# Reading a Designed Interface on the Yeast Protein RLP7

One glutamate stands out on this patch of the target: an acid in a neighborhood crowded with lysines and arginines. It belongs to RLP7, a ribosome biogenesis protein from the yeast order Saccharomycetales, and the binder is a 63-residue minibinder. Structures and outcomes here are all computed, not measured: each call on binding is a prediction that rests on a modeled score for the interface.

Target sequence: MSELNSNPEILLRKRKNADRLRIEKQENARKRQEEISRKKNQRKQKFVRAETLVAKSLATKRESERIKRVSKIERVNAISDSQNRQYIEKLNPEGVKSKELYSGKPTLYFIVRISGPHGVKIPTKVHKILNLLRLNHINTGVFIKLTESIYPLIKLISPYTVIGKPSLQSVRQLIQKRATINVKDQESDQVKSVKLNDNNVVEERLGDEGIICIEDIIHEIVSLGENFKTVSYFLNPFELNHDIVGYGPLAKLKKLEKREAKKQNKTFSNSGSAPILEIDIDEFVAQQN

Starting binder, the first parent sequence: GSPGGGGTAAERRARARRANIPLLRAMEAVDEDDDDSDDEEAVARRRALDRAMYNYWRVMFAP

Computed backbone of the complex, before any changes:
């Protein structure tokens, strides 16, 4: 009779101990899986960061070389009196790009600063051009009069901007809804940005130029009048609420970067031919409230 | 205004393009790798670029 081991109390204790060991083993296995997963994620993060840093350095060097090449090409064009290589790439609403030769005729554009190519440090020369245009922040926009002499600067900053020909309605909407000016607070001697909604301020500041109301400002911009520079500088750069997404070069650059990562690292294509991208800015302006 | 002072439209465009040459030459001369350099020639090239940028801004954009 080996029934001493079959005592009900002893059997219950053995079962409870086996259940504890099984549960403890399961918990230890789960903890090991969690730690293995954590270490794997940690190694992934380290490797991706190192690979990303090398890619950013190479992309920044290519951007610097693009700037030198474009500067040389545009200088040679100026010496030879040639416009044959001043192109603008248009993106139609259907998403198809076409390449058009710039006519050389002074043309009204609205230019918007966007995020540049991912992982590229903005070159100092590009910063200087953006500051010259008063595009100091992403999602800032200004009116420009595109000419042959301005085209090289726009080409140099093209990866960081988009342009579009605004309709009269878009110009009016931007100015009536979003225009701001700087006024000096006499007491604090500080400059404040205030909304432009008073024709008396326009007449006070621009009356000597024959510009006495907000509609005169709109007219000077649309017609590229003699006072275009004065009116453009009177207005602050426009601060826009939303990124240009879905139809801008940023969305396409993100798609291209993902495809290139899957296909291994090719040279960043078109860095030497980063075209000026013209989009339908009227659609974008209509989305801004 | 004087209509006879500027020449033809093509001549005016050519003069405008040639006004870019000093700026574009200065852009070519500055190396981005030398941004932090204290070398006397690198500093001089960066200063020449700043001067060319100011002159360009004054002609093309300043009110």
């Amino acid at each position: 009779m080996s029934e001493l081991n079959s005592n009900p109390e002893i059997l219950l204790r053995k079962r409870k101990n086996a259940d504890r060991l099984r549960i403890e083993k399961q918990e230890n296995a789960r903890k090991r899986q969690e730690e293995i997963s954590r270490k794997k994620n940690q190694r992934k993060q380290k490797f991706v960061r190192a690979e990303t840093l090398v890619a950013k350095s190479l992309a920044t060097k290519r951007e610097s070389e693009r700037i030198k090449r474009v500067s040389k090409i545009e200088r040679v064009n100026a010496i030879s009196d040639s416009q044959n290589r001043q192109y603008i790439e248009k993106l139609n609403p259907e998403g198809v790009k076409s390449k058009e030769l710039y006519s050389g005729k002074p043309t009204l554009y609205f230019i918007v600063r966007i995020s540049g190519p991912h992982g590229v440090k903005i070159p100092t020369k590009v910063h200087k051009i953006l500051n010259l245009l008063r595009l100091n922040h992403i999602n800032t926009g200004v009116f420009i009069k595109l000419t042959e002499s301005i085209y090289p600067l726009i080409k140099l900053i093209s990866p960081y901007t988009v342009i579009g020909k605004p309709s009269l309605q878009s110009v009016r909407q931007l100015i009536q809804k979003r225009a701001t000016i700087n006024v000096k607070d006499q007491e604090s001697d500080q400059v404040k940005s205030v909304k432009l909604n008073d024709n008396n301020v326009v007449e006070e500041r621009l009356g000597d130029e024959g510009i006495i109301c907000i509609e005169d400002i709109i007219h000077e911009i649309v017609s590229l009048g003699e006072n275009f520079k004065t009116v453009s500088y009177f207005l602050n750069p426009f601060e826009l609420n939303h990124d240009i997404v879905g139809y801008g070069p940023l969305a396409k650059l993100k798609k291209l970067e993902k495809r290139e990562a899957k296909k291994q690292n090719k040279t960043f294509s078109n860095s030497g031919s980063a075209p000026i991208l013209e989009i339908d800015i009227d659609e974008f302006v209509a989305q801004q409230n | 205004g004087s209509p006879g002072g500027g020449g033809t439209a093509a001549e005016r465009r050519a003069r405008a393009r040639r006004a870019n040459i000093p700026l574009l030459r200065a852009m070519e001369a500055v190396d981005e790798d030398d941004d932090d350099s204290d070398d006397e020639e690198a500093v001089a090239r960066r200063r020449a670029l700043d001067r060319a940028m100011y002159n360009y801004w004054r002609v093309m954009f300043a009110p």

That glutamate is the target's Glu148. In the starting model, the binder's Arg13 and Arg17, on helix 1, both form salt bridges with it. Nearby, helix 3 of the binder lays Phe61 on a greasy patch made by the target's Leu132, Leu133 and Ile150. On another side, the binder's Met27, Val30 and Glu32 gather around the target's Lys125.

Each variant below is compared with the parent sequence of the moment, which changes only when a variant is predicted to beat it.

## 1. L24I + M53K

With respect to the target, does the L24I + M53K variant of the binder bind more tightly than the parent sequence?

Result: No; binding is predicted to be much weaker, and the parent stays. Leu24, on helix 1, rests against the target's Ser71, Glu74 and Arg75, while Met53, on helix 3, covers Lys128 and Ile129. The variant's model is too uncertain to show new contacts. One likely problem is that M53K puts a positive charge near Lys128, also positive.

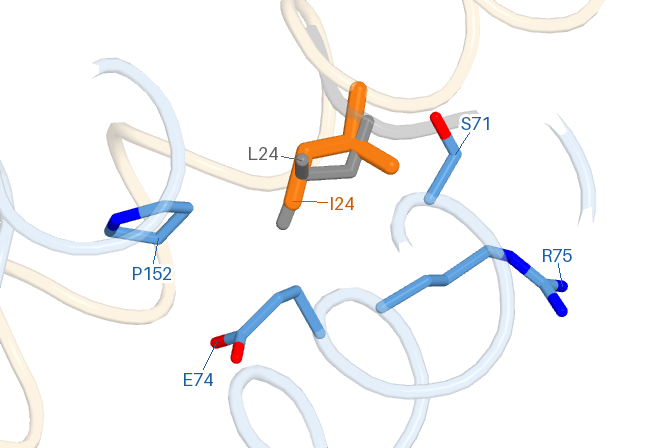
L24I near the target's Ser71, Glu74, Arg75 and Pro152, with the old side chain in gray, the new one in orange and target residues in blue. Throughout, dashed lines are the polar contacts of just the one model drawn; a bond that most other predictions lack is treated as absent in the text.

## 2. L24Q + E32R

Rate L24Q + E32R as positive, negative, or null for affinity.

Result: Negative, most likely, and by a wide margin; the parent is kept. Leu24 has the contacts described above. Glu32, at the start of helix 2, touches the target's Ser64 and Pro123, and its side chain hydrogen-bonds to the backbone of Thr124 and Lys125. No reliable pose comes back for the variant. E32R probably hurts by setting a positive charge beside Lys125 in place of a negative one.

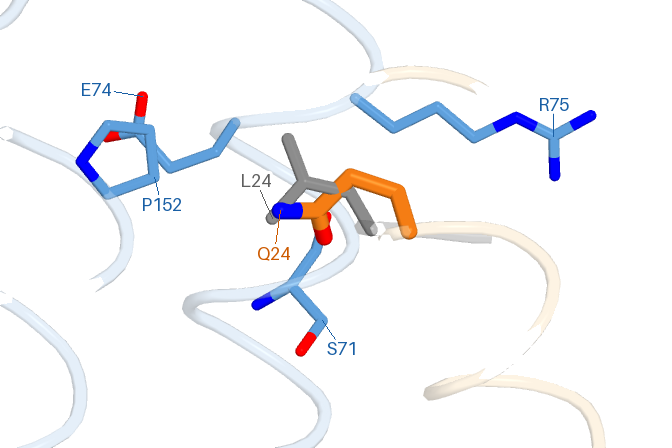
L24Q beside the target's Ser71, Glu74, Arg75 and Pro152.

## 3. N20K + F61K

Does the N20K + F61K variant show enhanced affinity over the parent sequence?

Result: No, diminished, with a large predicted loss, so the parent is unchanged. Asn20, on helix 1, touches the target's Ser149 and hydrogen-bonds to its backbone through its side chain. Phe61, on helix 3, covers Leu132, Leu133 and Ile150. The new contacts can't be read with any confidence, but a charged lysine is a poor match for that greasy patch, which may account for much of the loss.

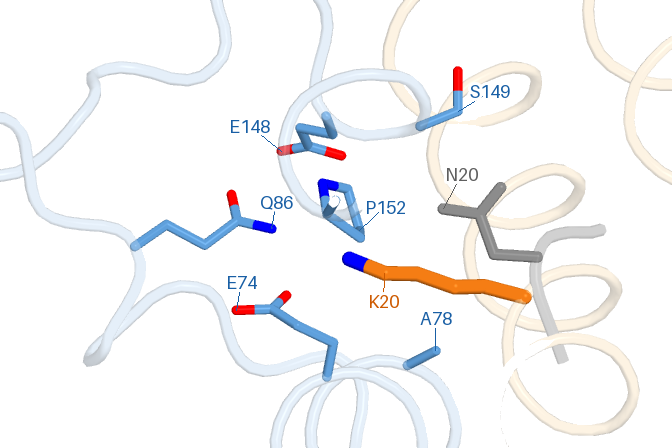
N20K laid onto the earlier pose, near the target's Glu148, Ser149 and Pro152.

## 4. M27E + P63D

Is the M27E + P63D variant predicted to bind the target more strongly?

Result: No, it appears to bind far more weakly, and the parent carries on. Met27, on helix 1, rests on the target's Lys125 and hydrogen-bonds to it through its own backbone. Pro63, at the binder's tail end, sits against Thr230 and Tyr233. The variant has no dependable pose. An acid near Lys125 might sound attractive, so the contacts alone don't explain the drop, and the two mutations can't be separated.

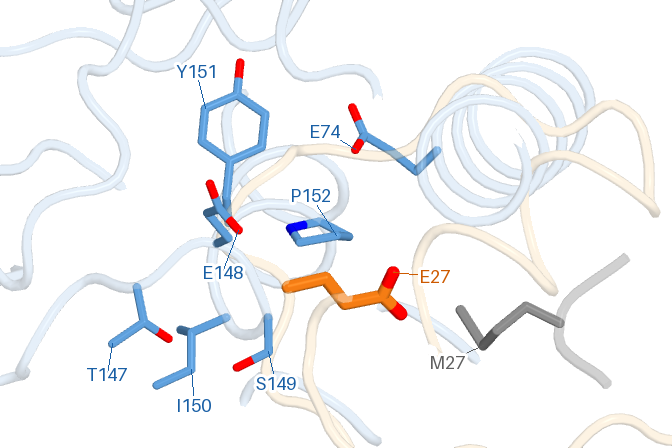
M27E laid onto the earlier pose, with target residues including Glu74, Glu148 and Ile150.

## 5. N20Y + Y56F

Predict the direction in which N20Y + Y56F shifts affinity for the target.

Result: Downward; affinity likely drops, by a clear amount, and the parent remains. Tyr20 actually touches more of the target than Asn20 did, reaching Ala78, Glu148, Ser149 and Pro152. On helix 3, Tyr56 rests on Leu153 and uses its side chain to hydrogen-bond to the backbone of Ser149 and Ile150. Phe56 still touches all three residues, but it has no hydroxyl. Those lost hydrogen bonds are a plausible reason for the decline.

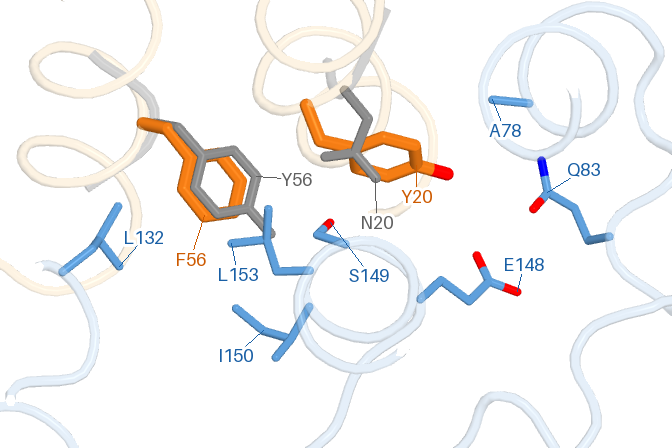
N20Y and Y56F around the target's Ala78, Ser149, Ile150 and Leu153.

## 6. R25Y + E28Y

Is the R25Y + E28Y variant a stronger binder?

Result: No, it's predicted to be a much weaker binder, and the parent holds. Both residues are on helix 1. Arg25 lies awkwardly close to the target's Arg75, a like charge, while Glu28 forms a salt bridge with that same arginine and touches Ser71 and Lys72. R25Y removes a repulsion and E28Y removes an attraction. With no trustworthy pose, the contacts don't settle why the pair does so badly.

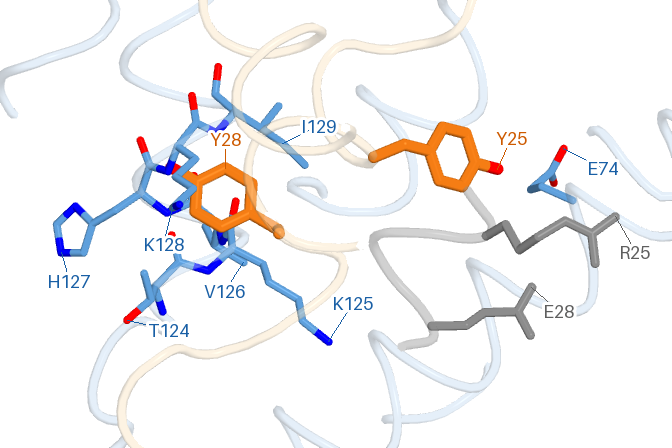
R25Y and E28Y laid onto the earlier pose, with target residues including Lys125, Lys128 and Ile129.

## 7. M60V + F61L

With respect to the target, does the M60V + F61L variant of the binder bind more tightly than the parent sequence?

Result: Yes, it's predicted to bind more tightly, by a clear amount, and it becomes the new parent sequence. Both positions are near the end of helix 3. Met60 touched the target's Ser149; Val60 touches Ile150 instead, and its backbone hydrogen-bonds to Lys229. Leu61 keeps Leu132 and Ile150 but loses Leu133. Elsewhere, Arg17 gives up its salt bridge with Glu148. The gain may come from a good match of greasy side chains with a greasy patch, though the two mutations aren't tested apart.

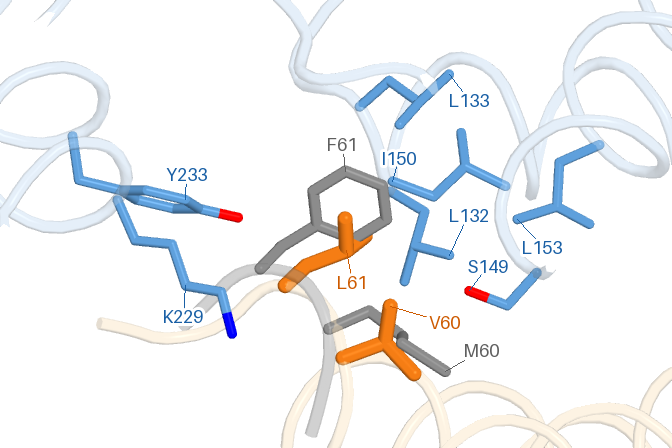
M60V and F61L by the target's Leu132, Leu133, Ile150 and Lys229.

## 8. N20L + D35F

Rate N20L + D35F as positive, negative, or null for affinity.

Result: Positive, most likely, by a clear amount; this variant is the next parent sequence. In the current parent, Asn20 touches only the target's Ser149. Leu20 keeps that contact and adds Pro152. Asp35, on helix 2, contacts Thr124 alone, partly through a hydrogen bond; Phe35 loses that bond but spreads over Thr124, Lys125 and Lys128. Glu32 also gains contact with Thr124. An aromatic ring can pair well with lysines, which may help here, but the credit is shared.

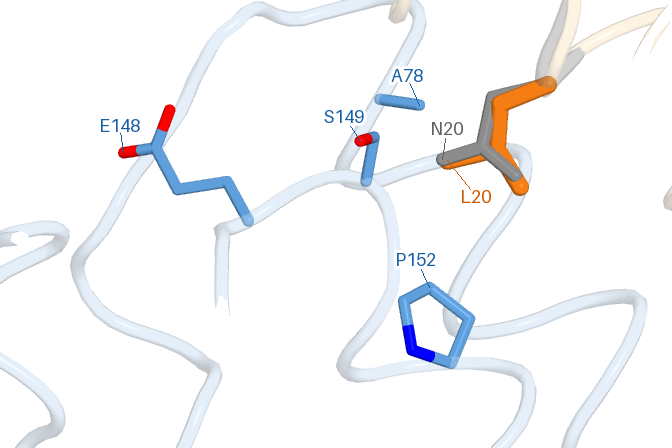
N20L near the target's Ala78, Glu148, Ser149 and Pro152.

## 9. I21Y + M27D

Does the I21Y + M27D variant show enhanced affinity over the parent sequence?

Result: No, diminished, with a large predicted loss, and the parent stays. Ile21, on helix 1, fits against the target's Ala78 and Ile79. Met27 now touches Ile129 as well as Lys125, still with its backbone hydrogen bond to the lysine. The model offers no firm pose for the variant. Replacing greasy Met27 with a charged aspartate near Ile129 is one likely cost.

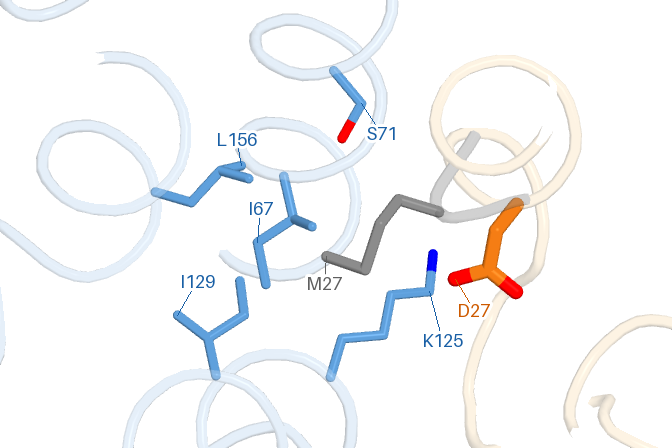
M27D laid onto the earlier pose, near the target's Ile67, Lys125, Ile129 and Leu156.

## 10. R17H + M27T

Is the R17H + M27T variant predicted to bind the target more strongly?

Result: No, it appears comparable, so the parent isn't replaced. Arg17, on helix 1, holds the target's Asp81 in a salt bridge and bonds to the backbone of Ala78. His17 has only faint contact with that area. Thr27 leaves Ile129 and touches Ser71, but keeps the backbone hydrogen bond to Lys125. That retained bond may be part of why the change is tolerated.

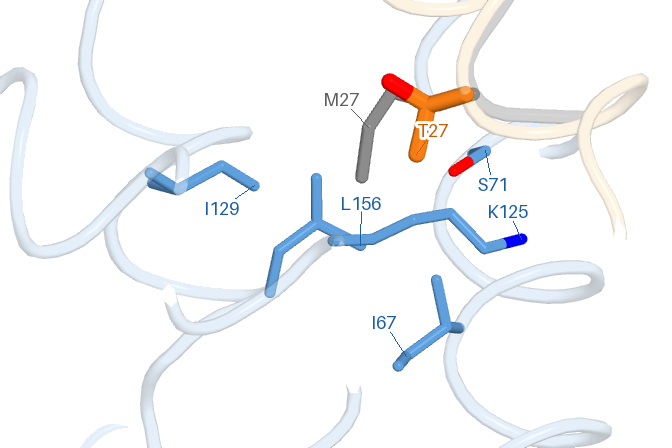
M27T beside the target's Ser71, Lys125, Ile129 and Leu156.

## 11. E28W + D50E

Predict the direction in which E28W + D50E shifts affinity for the target.

Result: Neither direction; affinity is likely unchanged, and the parent is kept. Glu28 loses its salt bridge with the target's Arg75 and its contact with Lys72. Trp28 rests on Lys68 instead, with a backbone hydrogen bond to it. On helix 3, Asp50 has a salt bridge with Lys128, while Glu50 holds nothing steadily. The tryptophan's new contacts may offset what the two acids gave up.

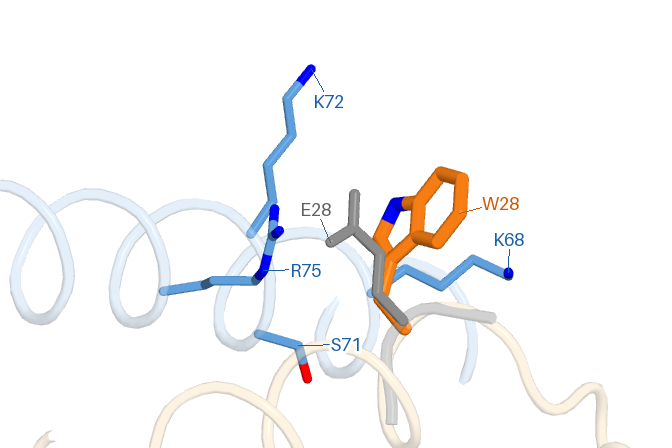
E28W near the target's Lys68, Ser71, Lys72 and Arg75.

## 12. E32D + F35D

Is the E32D + F35D variant a stronger binder?

Result: No, it's predicted to be a much weaker binder, and the parent stands. Both mutations are on helix 2. Glu32 held Pro123, Thr124 and Lys125 on the target, and Phe35 covered Thr124, Lys125 and Lys128. Neither aspartate keeps a steady contact, and the whole pose shifts, pulling Leu20 off Ser149 and Pro152. Losing the large aromatic side chain probably contributes.

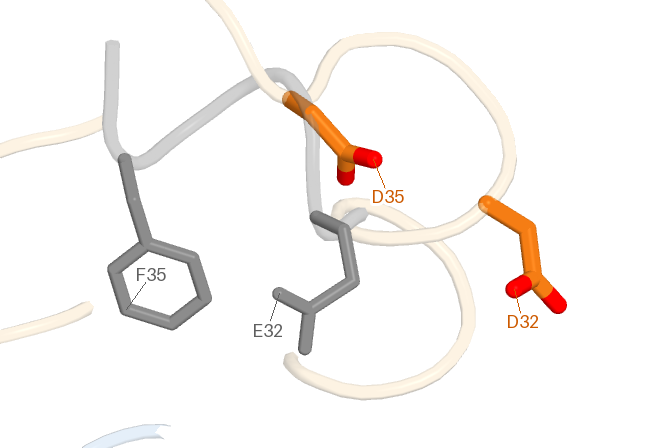
E32D and F35D, with the old binder laid onto the new pose and no target residues drawn.

## 13. E32D + M53P

With respect to the target, does the E32D + M53P variant of the binder bind more tightly than the parent sequence?

Result: No; binding is predicted to be much weaker, and the parent is retained. Asp32 still touches the target's Pro123 but loses every hydrogen bond that Glu32 made to Thr124 and Lys125. Met53 rested on Lys128; Pro53 has no lasting contact. Proline also tends to disrupt helices, a likely problem within helix 3.

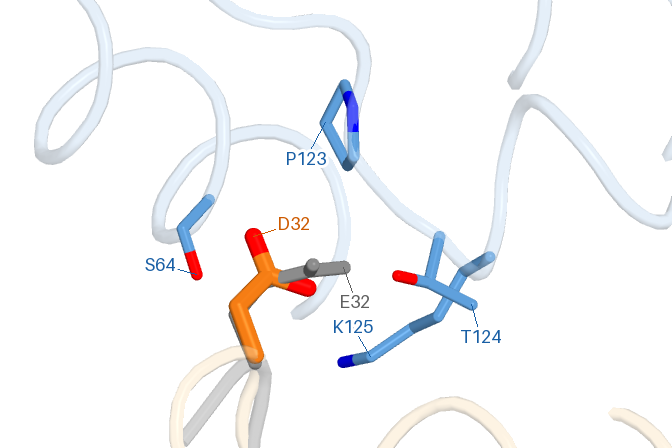
E32D near the target's Ser64, Pro123, Thr124 and Lys125.

## 14. R25D + D31W

Rate R25D + D31W as positive, negative, or null for affinity.

Result: Negative, most likely, by a clear amount; the parent is unchanged. Asp25 turns a like-charge clash with the target's Arg75 into a salt bridge. Asp31, in the loop after helix 1, had a salt bridge with Lys68, and Trp31 finds no steady partner. Losing that attraction may outweigh the gain at Arg75, but the pair doesn't prove it.

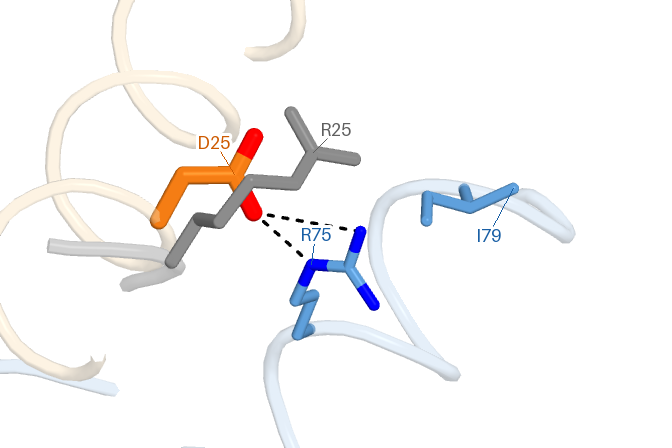
R25D beside the target's Arg75 and Ile79.

## 15. R25D + F35E

Does the R25D + F35E variant show enhanced affinity over the parent sequence?

Result: No, diminished by a clear amount in the prediction, so the parent remains. Asp25 again forms a salt bridge with the target's Arg75. Glu35 gains a salt bridge with Lys121 and a hydrogen bond to Thr124, but no longer touches Lys125 or Lys128. The loss of phenylalanine's broad aromatic contact is a reasonable suspect.

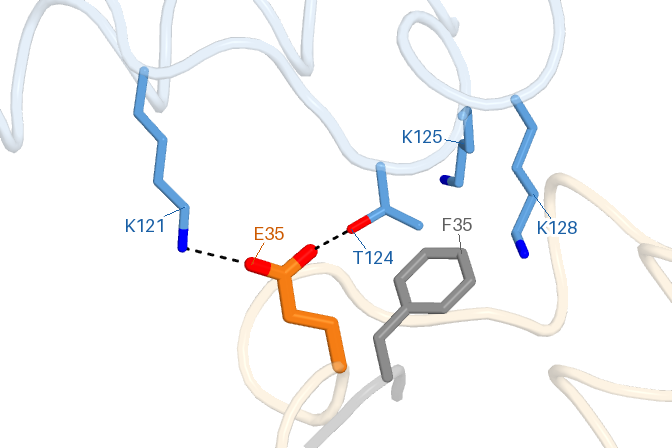
F35E near the target's Lys121, Thr124, Lys125 and Lys128.

## The design that remains

The overall best is the N20L + D35F variant, which also carries M60V + F61L. It is predicted to bind far better than the starting design.

Final binder: GSPGGGGTAAERRARARRALIPLLRAMEAVDEDDFDSDDEEAVARRRALDRAMYNYWRVVLAP

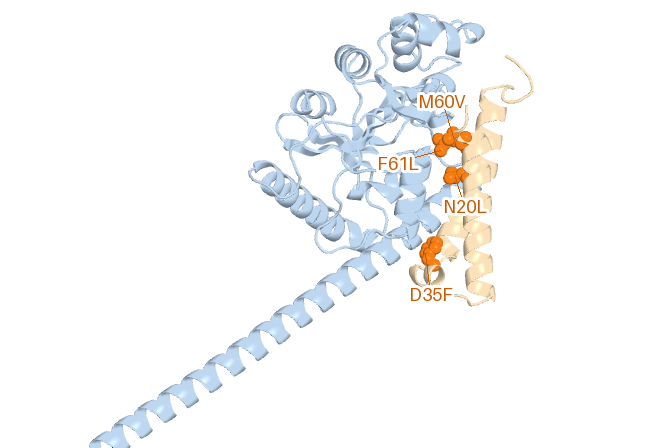
The whole complex, with the target in pale blue, the binder in pale orange and the side chains that differ from the start as orange spheres.

## What this target wants from a binder

The predictions favor greasy side chains on helix 3 where it meets the target's Leu132, Leu133 and Ile150. Valine at 60 and leucine at 61 do well together, while a variant with lysine at 61 fares badly. Tyrosine at 56 looks worth keeping for its hydroxyl. Position 53 seems to suit methionine; the variants with lysine or proline there both fall far.

On helix 2, glutamate at 32 looks valuable for its hydrogen bonds around Thr124 and Lys125. Arginine and aspartate there appear only in variants that fall far, though always with a partner mutation. Position 35 favors phenylalanine over either acid, even with lysines all around.

On helix 1, leucine is the favored choice at 20, beside Ser149 and Pro152, and leucine at 24 is best left alone. Position 27 tolerates threonine but not, it seems, an acid. Positions 17 and 28 look more forgiving, since R17H and E28W each appear in a variant that holds level.

The broader caution is about charge. Adding an acid to meet a basic residue is tempting here, yet R25D gains its salt bridge with Arg75 in two variants and both are predicted to lose affinity. Since every variant pairs two mutations, these remain leanings, not rules for single positions.